# Mutations in a minibinder against the HopJ type III effector

A phenylalanine, grouped with a second phenylalanine and a histidine, formed an aromatic patch at the chosen site on the HopJ type III effector protein. The site also took in a helical stretch bearing valine, leucine and alanine, followed by a polar loop. The starting binder was an 81-residue helical minibinder.

Target sequence (possibly one domain of the protein): MAQALLEQLKNGQAKFADVMSYIEQHYTHTPTAFQNGAQHNASTENQGSAKVFSFAQLNGLNPEDTLALFAEHYAVVLATPESTDHQNIRQFMQHGWQGIKFEGQALAAK

Starting binder: SEREIRRRYRRLRRILRDTIDDLRDLSERERSRSIRRLLRESRRAYRRLRREFRRGRGRRRVLREIRRWIRRISRVLSRGI

Computed backbone of the complex, before any changes:
């Protein structure tokens, strides 16, 4: 299932909303704070990224496949290297998994 | 090189077009005058920048402007991520 989603994302056939729907279907999300490189995310912030990183971590995805889960947002980041939006994507591109630390469990399998 | 500039243009133009489509989808879910204005302005800019690129002058400026438009729209679309 995750492999099929990744293939659809790679081919441009899936969008970020599809990733969010897949995660919501299979996991219960608890808003959770996390650090990502230089970006600190409170439990009330950027929980779309919390879901992606927690899902990828639980499923053992490498950094490249993890970035692909951001879909069209990753494409925008690649096209705008001098911008400062989407800090969670940009920080993960720089630091990978070493920069990720959750303060709790963001996703629990259903 | 001219070949590299054209390749970058085709990629950036596609991303801008798709980003504008995403903004349109958002404008249908959130009724906001500022979002509708951004949508209209970005569509107008998209058409203008395509014409300017075809004319062959200022192609590097056109690429920079396309990236600036992608950034402006992305700031709206990236909330919550």
């Amino acid at each position: 299932m995750a492999q099929a989603l990744l293939e659809q994302l790679k081919n441009g056939q899936a969008k970020f909303a599809d990733v969010m729907s897949y995660i919501e279907q299979h996991y219960t999300h608890t808003p959770t704070a996390f650090q990502n490189g230089a970006q600190h995310n409170a439990s009330t912030e950027n929980q779309g990224s919390a879901k992606v990183f927690s899902f990828a971590q639980l499923n053992g995805l490498n950094p490249e496949d993890t970035l692909a889960l951001f879909a069209e947002h990753y494409a925008v980041v690649l096209a705008t290297p001098e911008s400062t939006d989407h800090q969670n994507i940009r920080q993960f591109m720089q630091h990978g998994w070493q920069g990720i630390k959750f303060e709790g469990q963001a996703l629990a399998a259903k | 090189s001219e070949r590299e500039i054209r390749r970058r243009y085709r990629r950036l133009r596609r991303i801008l077009r798709d980003t504008i489509d995403d903004l349109r989808d958002l404008s249908e879910r959130e009724r906001s005058r500022s979002i509708r204005r951004l949508l209209r302005e970005s569509r107008r800019a998209y058409r203008r920048l395509r014409r300017e690129f075809r004319r062959g002058r200022g192609r590097r400026r056109v690429l920079r402007e396309i990236r600036r438009w992608i950034r402006r729209i992305s700031r709206v679309l990236s909330r919550g991520i």

Binding was never measured, and all structures and effects described here came from structure prediction. Each mutant was made from the best design so far and compared with it. All mutations were in the binder.

## The C-terminal tail

The first mutation was Ile81→Asn. This isoleucine ended the binder chain and lay against target Phe16, Phe70 and His73. The complex formed with the mutant was predicted to be far looser than with the starting design, and the mutation was dropped. No reliable binding arrangement emerged. Asparagine is close to isoleucine in size but polar, so the aromatic patch probably needed a hydrocarbon partner.

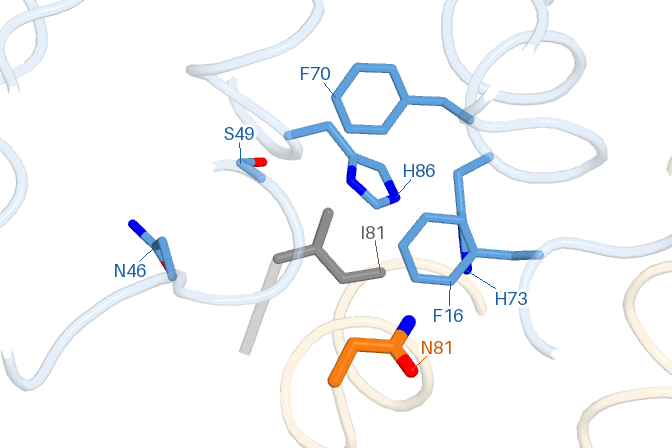
Ile81→Asn laid onto the earlier pose near target Phe16, Phe70 and His73, with the old side chain in gray, the new one in orange and target residues in blue. Only one of the repeated predictions is pictured each time, with dashes for its possible hydrogen bonds; only those that persist from model to model count as bonds in the text.

The next mutant combined Ile15→Ala, Ile73→Met and Gly80→Phe. Ile15, in the binder's first helix, grazed target Ala75, Val76 and Ala79, while Ile73, in the third helix, had no lasting target contact. Gly80, in the tail, made a backbone hydrogen bond to the backbone of target Gly48. Predicted affinity following these mutations turned out lower, and none was kept. The binder could not be placed with confidence. A bulky ring at position 80 may have disturbed the close approach of the backbones, but the other mutations could also have been responsible.

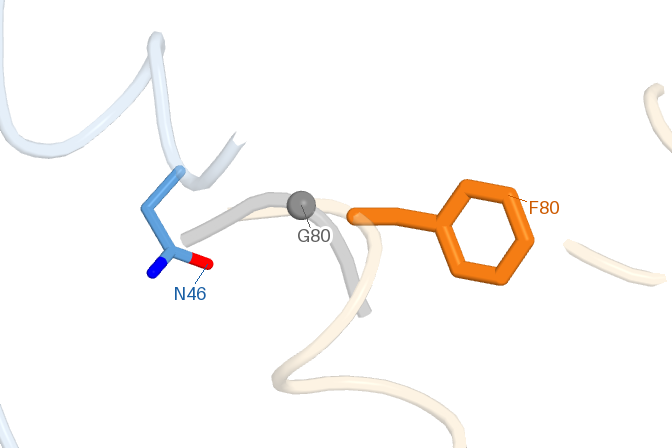
Gly80→Phe, shown with target Asn46.

## The helices facing target Ala79

Arg11→Trp changed a residue in the first helix that had made no consistent contact with the target. This variant's modelled affinity was much higher than that of the starting design, and it became the best design so far. The tryptophan rested against target Leu78 and Ala79. Its broad ring probably covered nonpolar surface that a flexible, charged arginine had left unused. All later mutants carried Trp11.

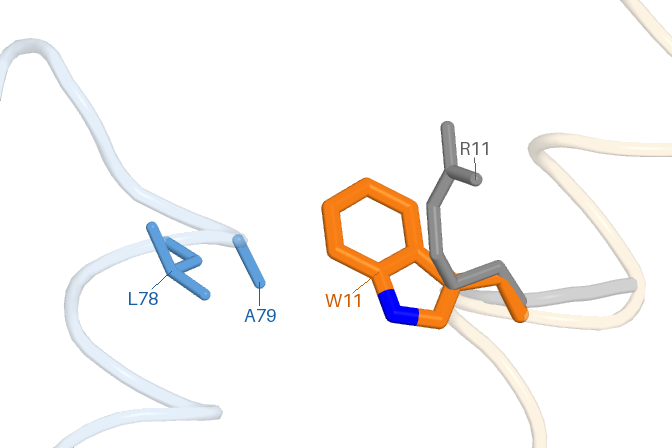
Arg11→Trp, shown with target Leu78 and Ala79.

In the third helix, Arg67→Ser shortened a side chain that only brushed target Ala79 and Thr80. The substitution sharply reduced predicted affinity, so the arginine stayed. Serine brushed the same residues, and the contacts therefore did not explain the loss. Arginine's reach, charge or greater preference for helices may have mattered.

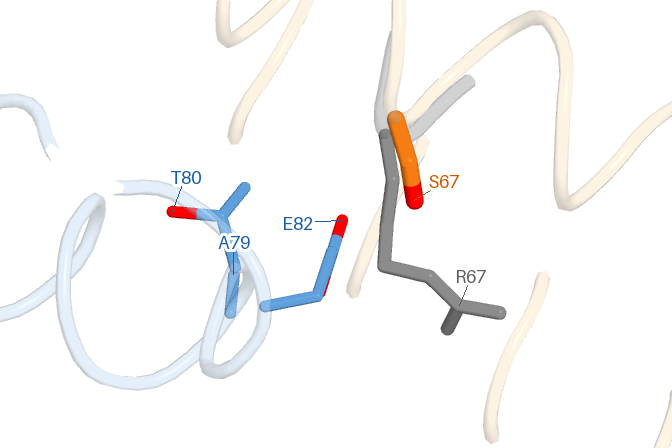
Arg67→Ser, shown with target Ala79, Thr80 and Glu82.

## The end of the third helix and the tail

Ser78→Asp placed a charge near the end of the third helix, where the serine sat against target His86. In this variant the computed interaction was greatly weakened, and the mutation was discarded. The mutant had no dependable pose. Aspartate may have been too large for the space or too costly to strip of water, particularly with target Asp85 next to the histidine.

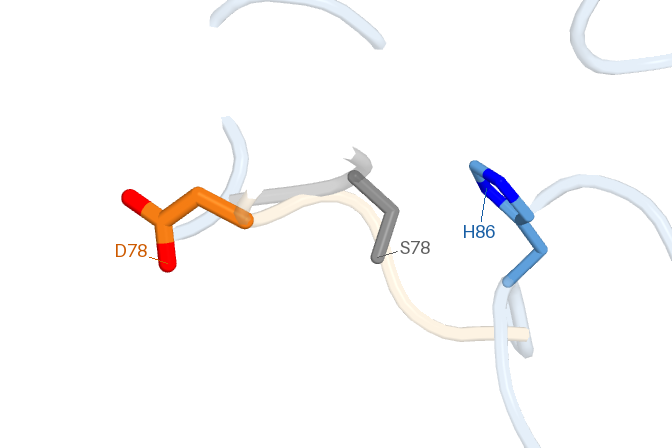
Ser78→Asp laid onto the earlier pose, with target His86.

Ile81→Thr returned to the residue that met target Phe16, Phe70 and His73. The resulting complex was expected to be much looser than with the best design so far, and isoleucine was retained. Again the binding arrangement was uncertain. Threonine shares isoleucine's branching but is smaller and carries a hydroxyl. Together with the asparagine mutant, this suggested that the patch required a sizeable nonpolar side chain.

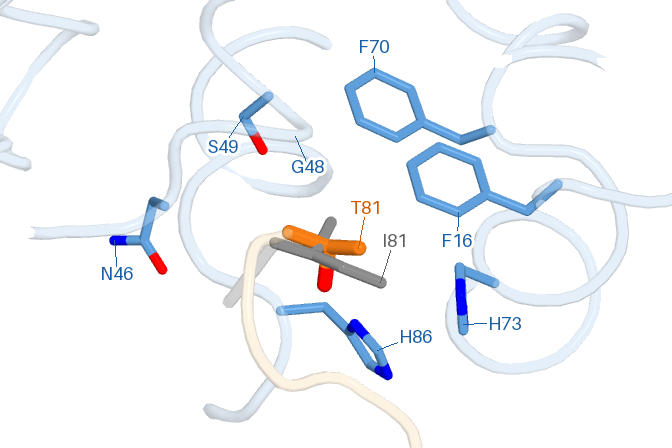
Ile81→Thr, shown among target residues including Phe16, Phe70 and His73.

Ser74→Ile replaced a third-helix serine that hydrogen-bonded to target Asp85 and His86. Predicted affinity after the mutation was far lower, and it was not adopted. No trustworthy pose was obtained. Isoleucine both lacks the hydroxyl and adds branched bulk, and this mutant alone could not show which mattered more.

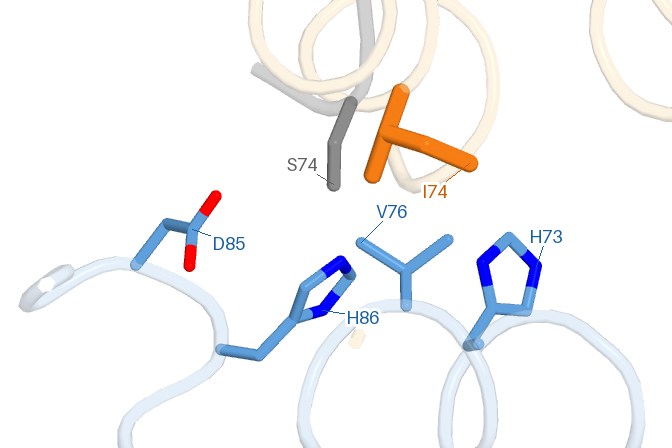
Ser74→Ile, shown with target His73, Val76, Asp85 and His86.

One helical turn further on, Leu77→Asn altered a leucine that made only glancing contact with target His73. The variant fell well below the best design so far in modelled affinity and was set aside. Its position on the target was unresolved. So light a contact did not readily explain so large a loss. Leucine may have supported the binder's own fold, whereas asparagine is polar and a poor helix former.

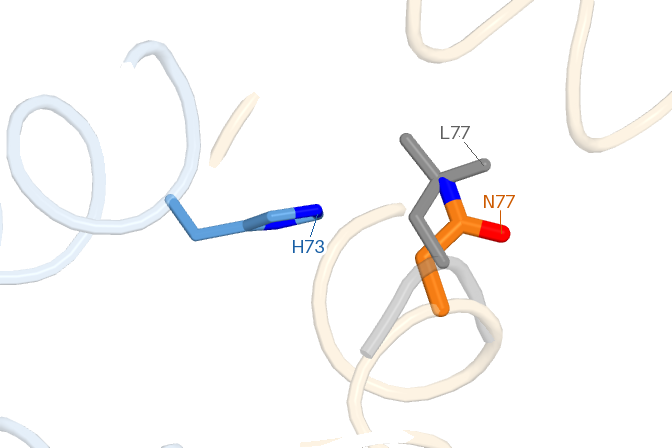
Leu77→Asn, shown with target His73.

Ile70→Lys exchanged a third-helix residue that nestled against target Val76 and Thr80. The substitution strongly reduced predicted affinity and was rejected. The binder adopted a different pose, in which the lysine had no persistent target contact. Burying a charge against valine and threonine was probably unfavorable enough to displace the helix.

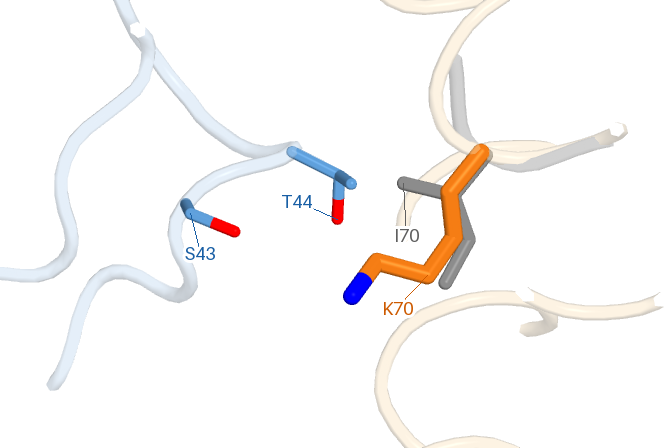
Ile70→Lys, with the old binder laid onto the new pose and target Ser43 and Thr44 drawn.

Gly80→Tyr changed the tail glycine alone. In the best design so far, its backbone was hydrogen-bonded to the backbone of target Gln47 and Gly48. In the variant the modelled interaction was much weaker, so glycine remained. The tyrosine made no stable contact, and the binder also lost the contacts of Ser78 with target His86 and of Ile81 with target Phe70. Glycine's small size and conformational freedom probably let the tail settle into place, which also fitted the earlier mutant containing Phe80.

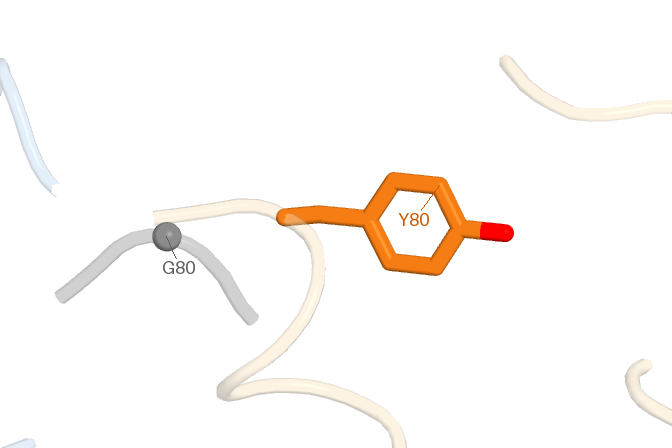
Gly80→Tyr, with the old binder laid onto the new pose and no target residue near enough to be drawn.

## Charged and polar contacts

Asp22→His affected a first-helix aspartate that formed a salt bridge with target Lys15 but also lay near the like charge of target Glu72. The complex was predicted to be about as tight as with the best design so far, and the aspartate was kept. Histidine lay against both target residues. Losing the attraction may have been offset by relief of the repulsion and by the ring's contacts.

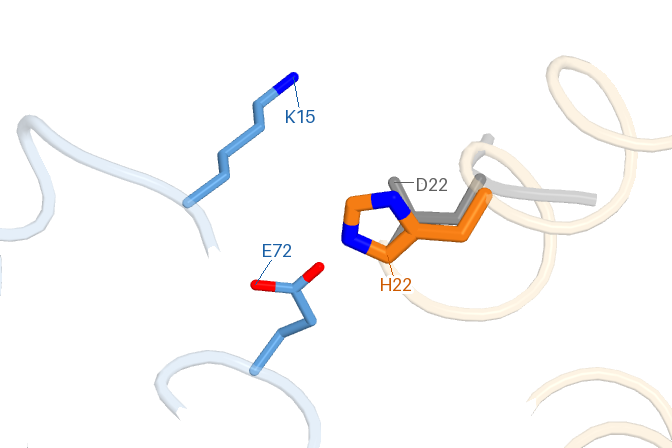
Asp22→His, shown with target Lys15 and Glu72.

Ser74→Pro again replaced the serine that hydrogen-bonded to target Asp85 and His86. Computed affinity turned out far lower, and the mutation went no further. The prediction did not settle on a credible pose. Proline cannot donate a backbone hydrogen bond, so it probably distorted the third helix just ahead of the tail.

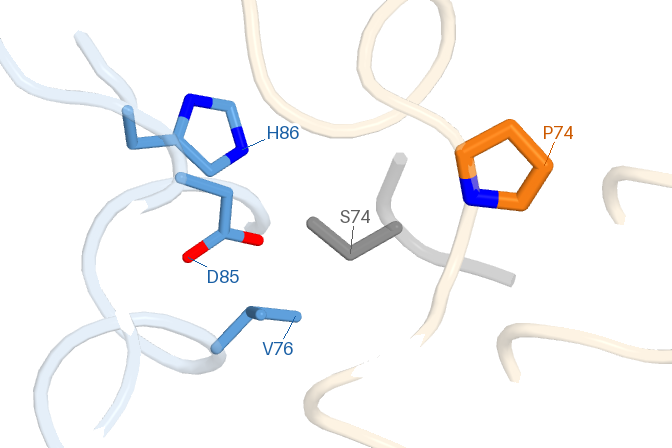
Ser74→Pro laid onto the earlier pose, with target Val76, Asp85 and His86.

## The contact faces of the first and third helices

Leu12→Tyr enlarged a first-helix residue that rested on target Ala79. The variant had lower predicted affinity than the best design so far, and leucine was retained. Tyrosine still met Ala79, while binder Ile15 gained contact with target Val76 and binder Arg71 with target Thr80. However, Gly80 lost its backbone hydrogen bond to target Gln47. The larger ring may have shifted the binder at the tail's expense, and the added contacts evidently did not compensate.

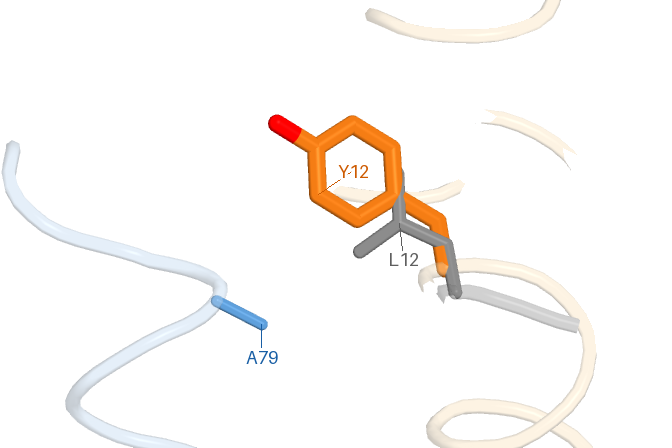
Leu12→Tyr, shown with target Ala79.

Asp21→Glu, Gly58→Asp and Ser74→Ala were introduced together. Neither Asp21, in the first helix, nor Gly58, in a loop, had a regular target contact, whereas Ser74 hydrogen-bonded to target Asp85 and His86. The substitutions enhanced predicted affinity, and all were carried forward in the new best design so far. Glu21 and Asp58 made no regular contact either, and Ala74 lightly touched target Val76, Asp85 and His86.

The serine's hydrogen bonds were thus dispensable in this combination. Considered with the isoleucine and proline mutants, the result suggested that position 74 needed a small residue compatible with a helix. The gain could not be assigned to alanine, since the other mutations may have acted through the binder's fold or charge.

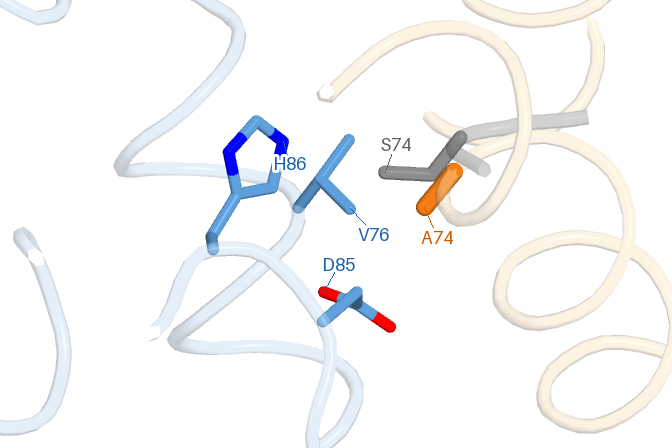
Ser74→Ala, shown with target Val76, Asp85 and His86.

Another mutant combined Leu12→Ile, Asp22→Met and Ser78→Gln. The original residues had, respectively, touched target Ala79, formed a salt bridge with target Lys15 near Glu72, and adjoined target His86. In this variant the predicted interaction was severely weakened, and none of the mutations was kept. No convincing pose was found. Crowding by glutamine would have been consistent with the aspartate result at position 78, but branching at position 12 or the loss of charge at position 22 could also have contributed.

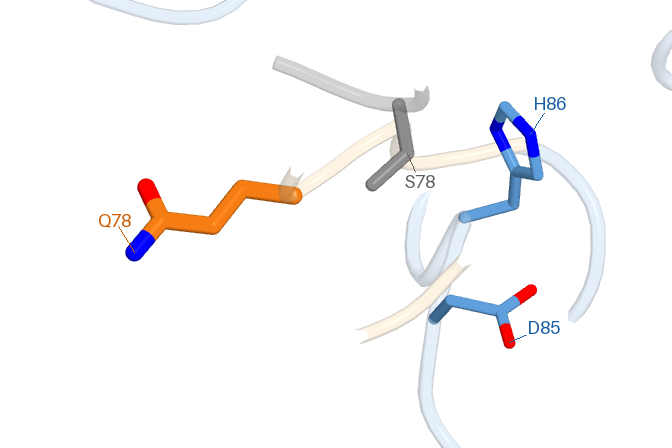
Ser78→Gln laid onto the earlier pose, with target Asp85 and His86.

Arg71→Thr shortened a third-helix side chain that leaned against target Ser83. The complex was predicted to be tighter than with the best design so far, and the mutation was adopted. Threonine preserved the contact with Ser83 and added a hydrogen bond to it. A short side chain bearing a hydroxyl probably suited this polar loop better than a long, mobile arginine.

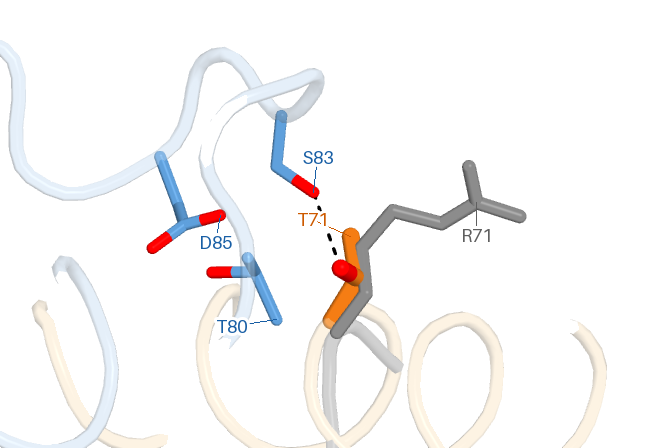
Arg71→Thr, shown with target Thr80, Ser83 and Asp85.

## The interface as a whole

The best design overall carried Arg11→Trp, Asp21→Glu, Gly58→Asp, Arg71→Thr and Ser74→Ala. Its predicted binding was far stronger than that of the starting design, and its interface was modelled with confidence.

Final binder: SEREIRRRYRWLRRILRDTIEDLRDLSERERSRSIRRLLRESRRAYRRLRREFRRGRDRRRVLREIRRWITRIARVLSRGI

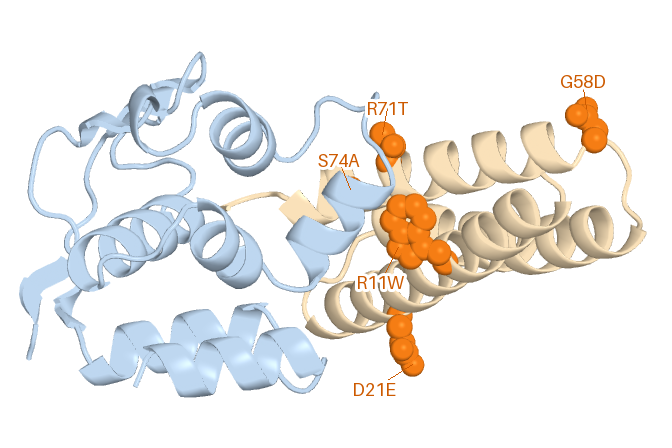
The final complex, with the target in pale blue, the binder in pale orange and the side chains that differ from the start as orange spheres.

The predictions favored nonpolar side chains over the target's helical surface: Trp11 on target Leu78 and Ala79, Leu12 on Ala79, Ile15 on Val76 and Ala79, and Ile70 on Val76 and Thr80. They also favored keeping Leu77 and Arg67, the latter hydrogen-bonded to the backbone of target Ala79 in the final model. In the tail, Gly80 paired with the backbone of target Gln47 and Gly48, and Ile81 covered target Phe16, Phe70 and His73.

Along the target's polar loop, the predictions favored small residues, with Thr71 at target Ser83, Ala74 at Asp85 and Ser78 at His86. Binder position 22 accepted either aspartate or histidine. They disfavored polar replacements at binder positions 70, 77 and 81, serine at 67, tyrosine at 12, bulk or proline at 74, aspartate at 78, and an aromatic side chain in place of Gly80.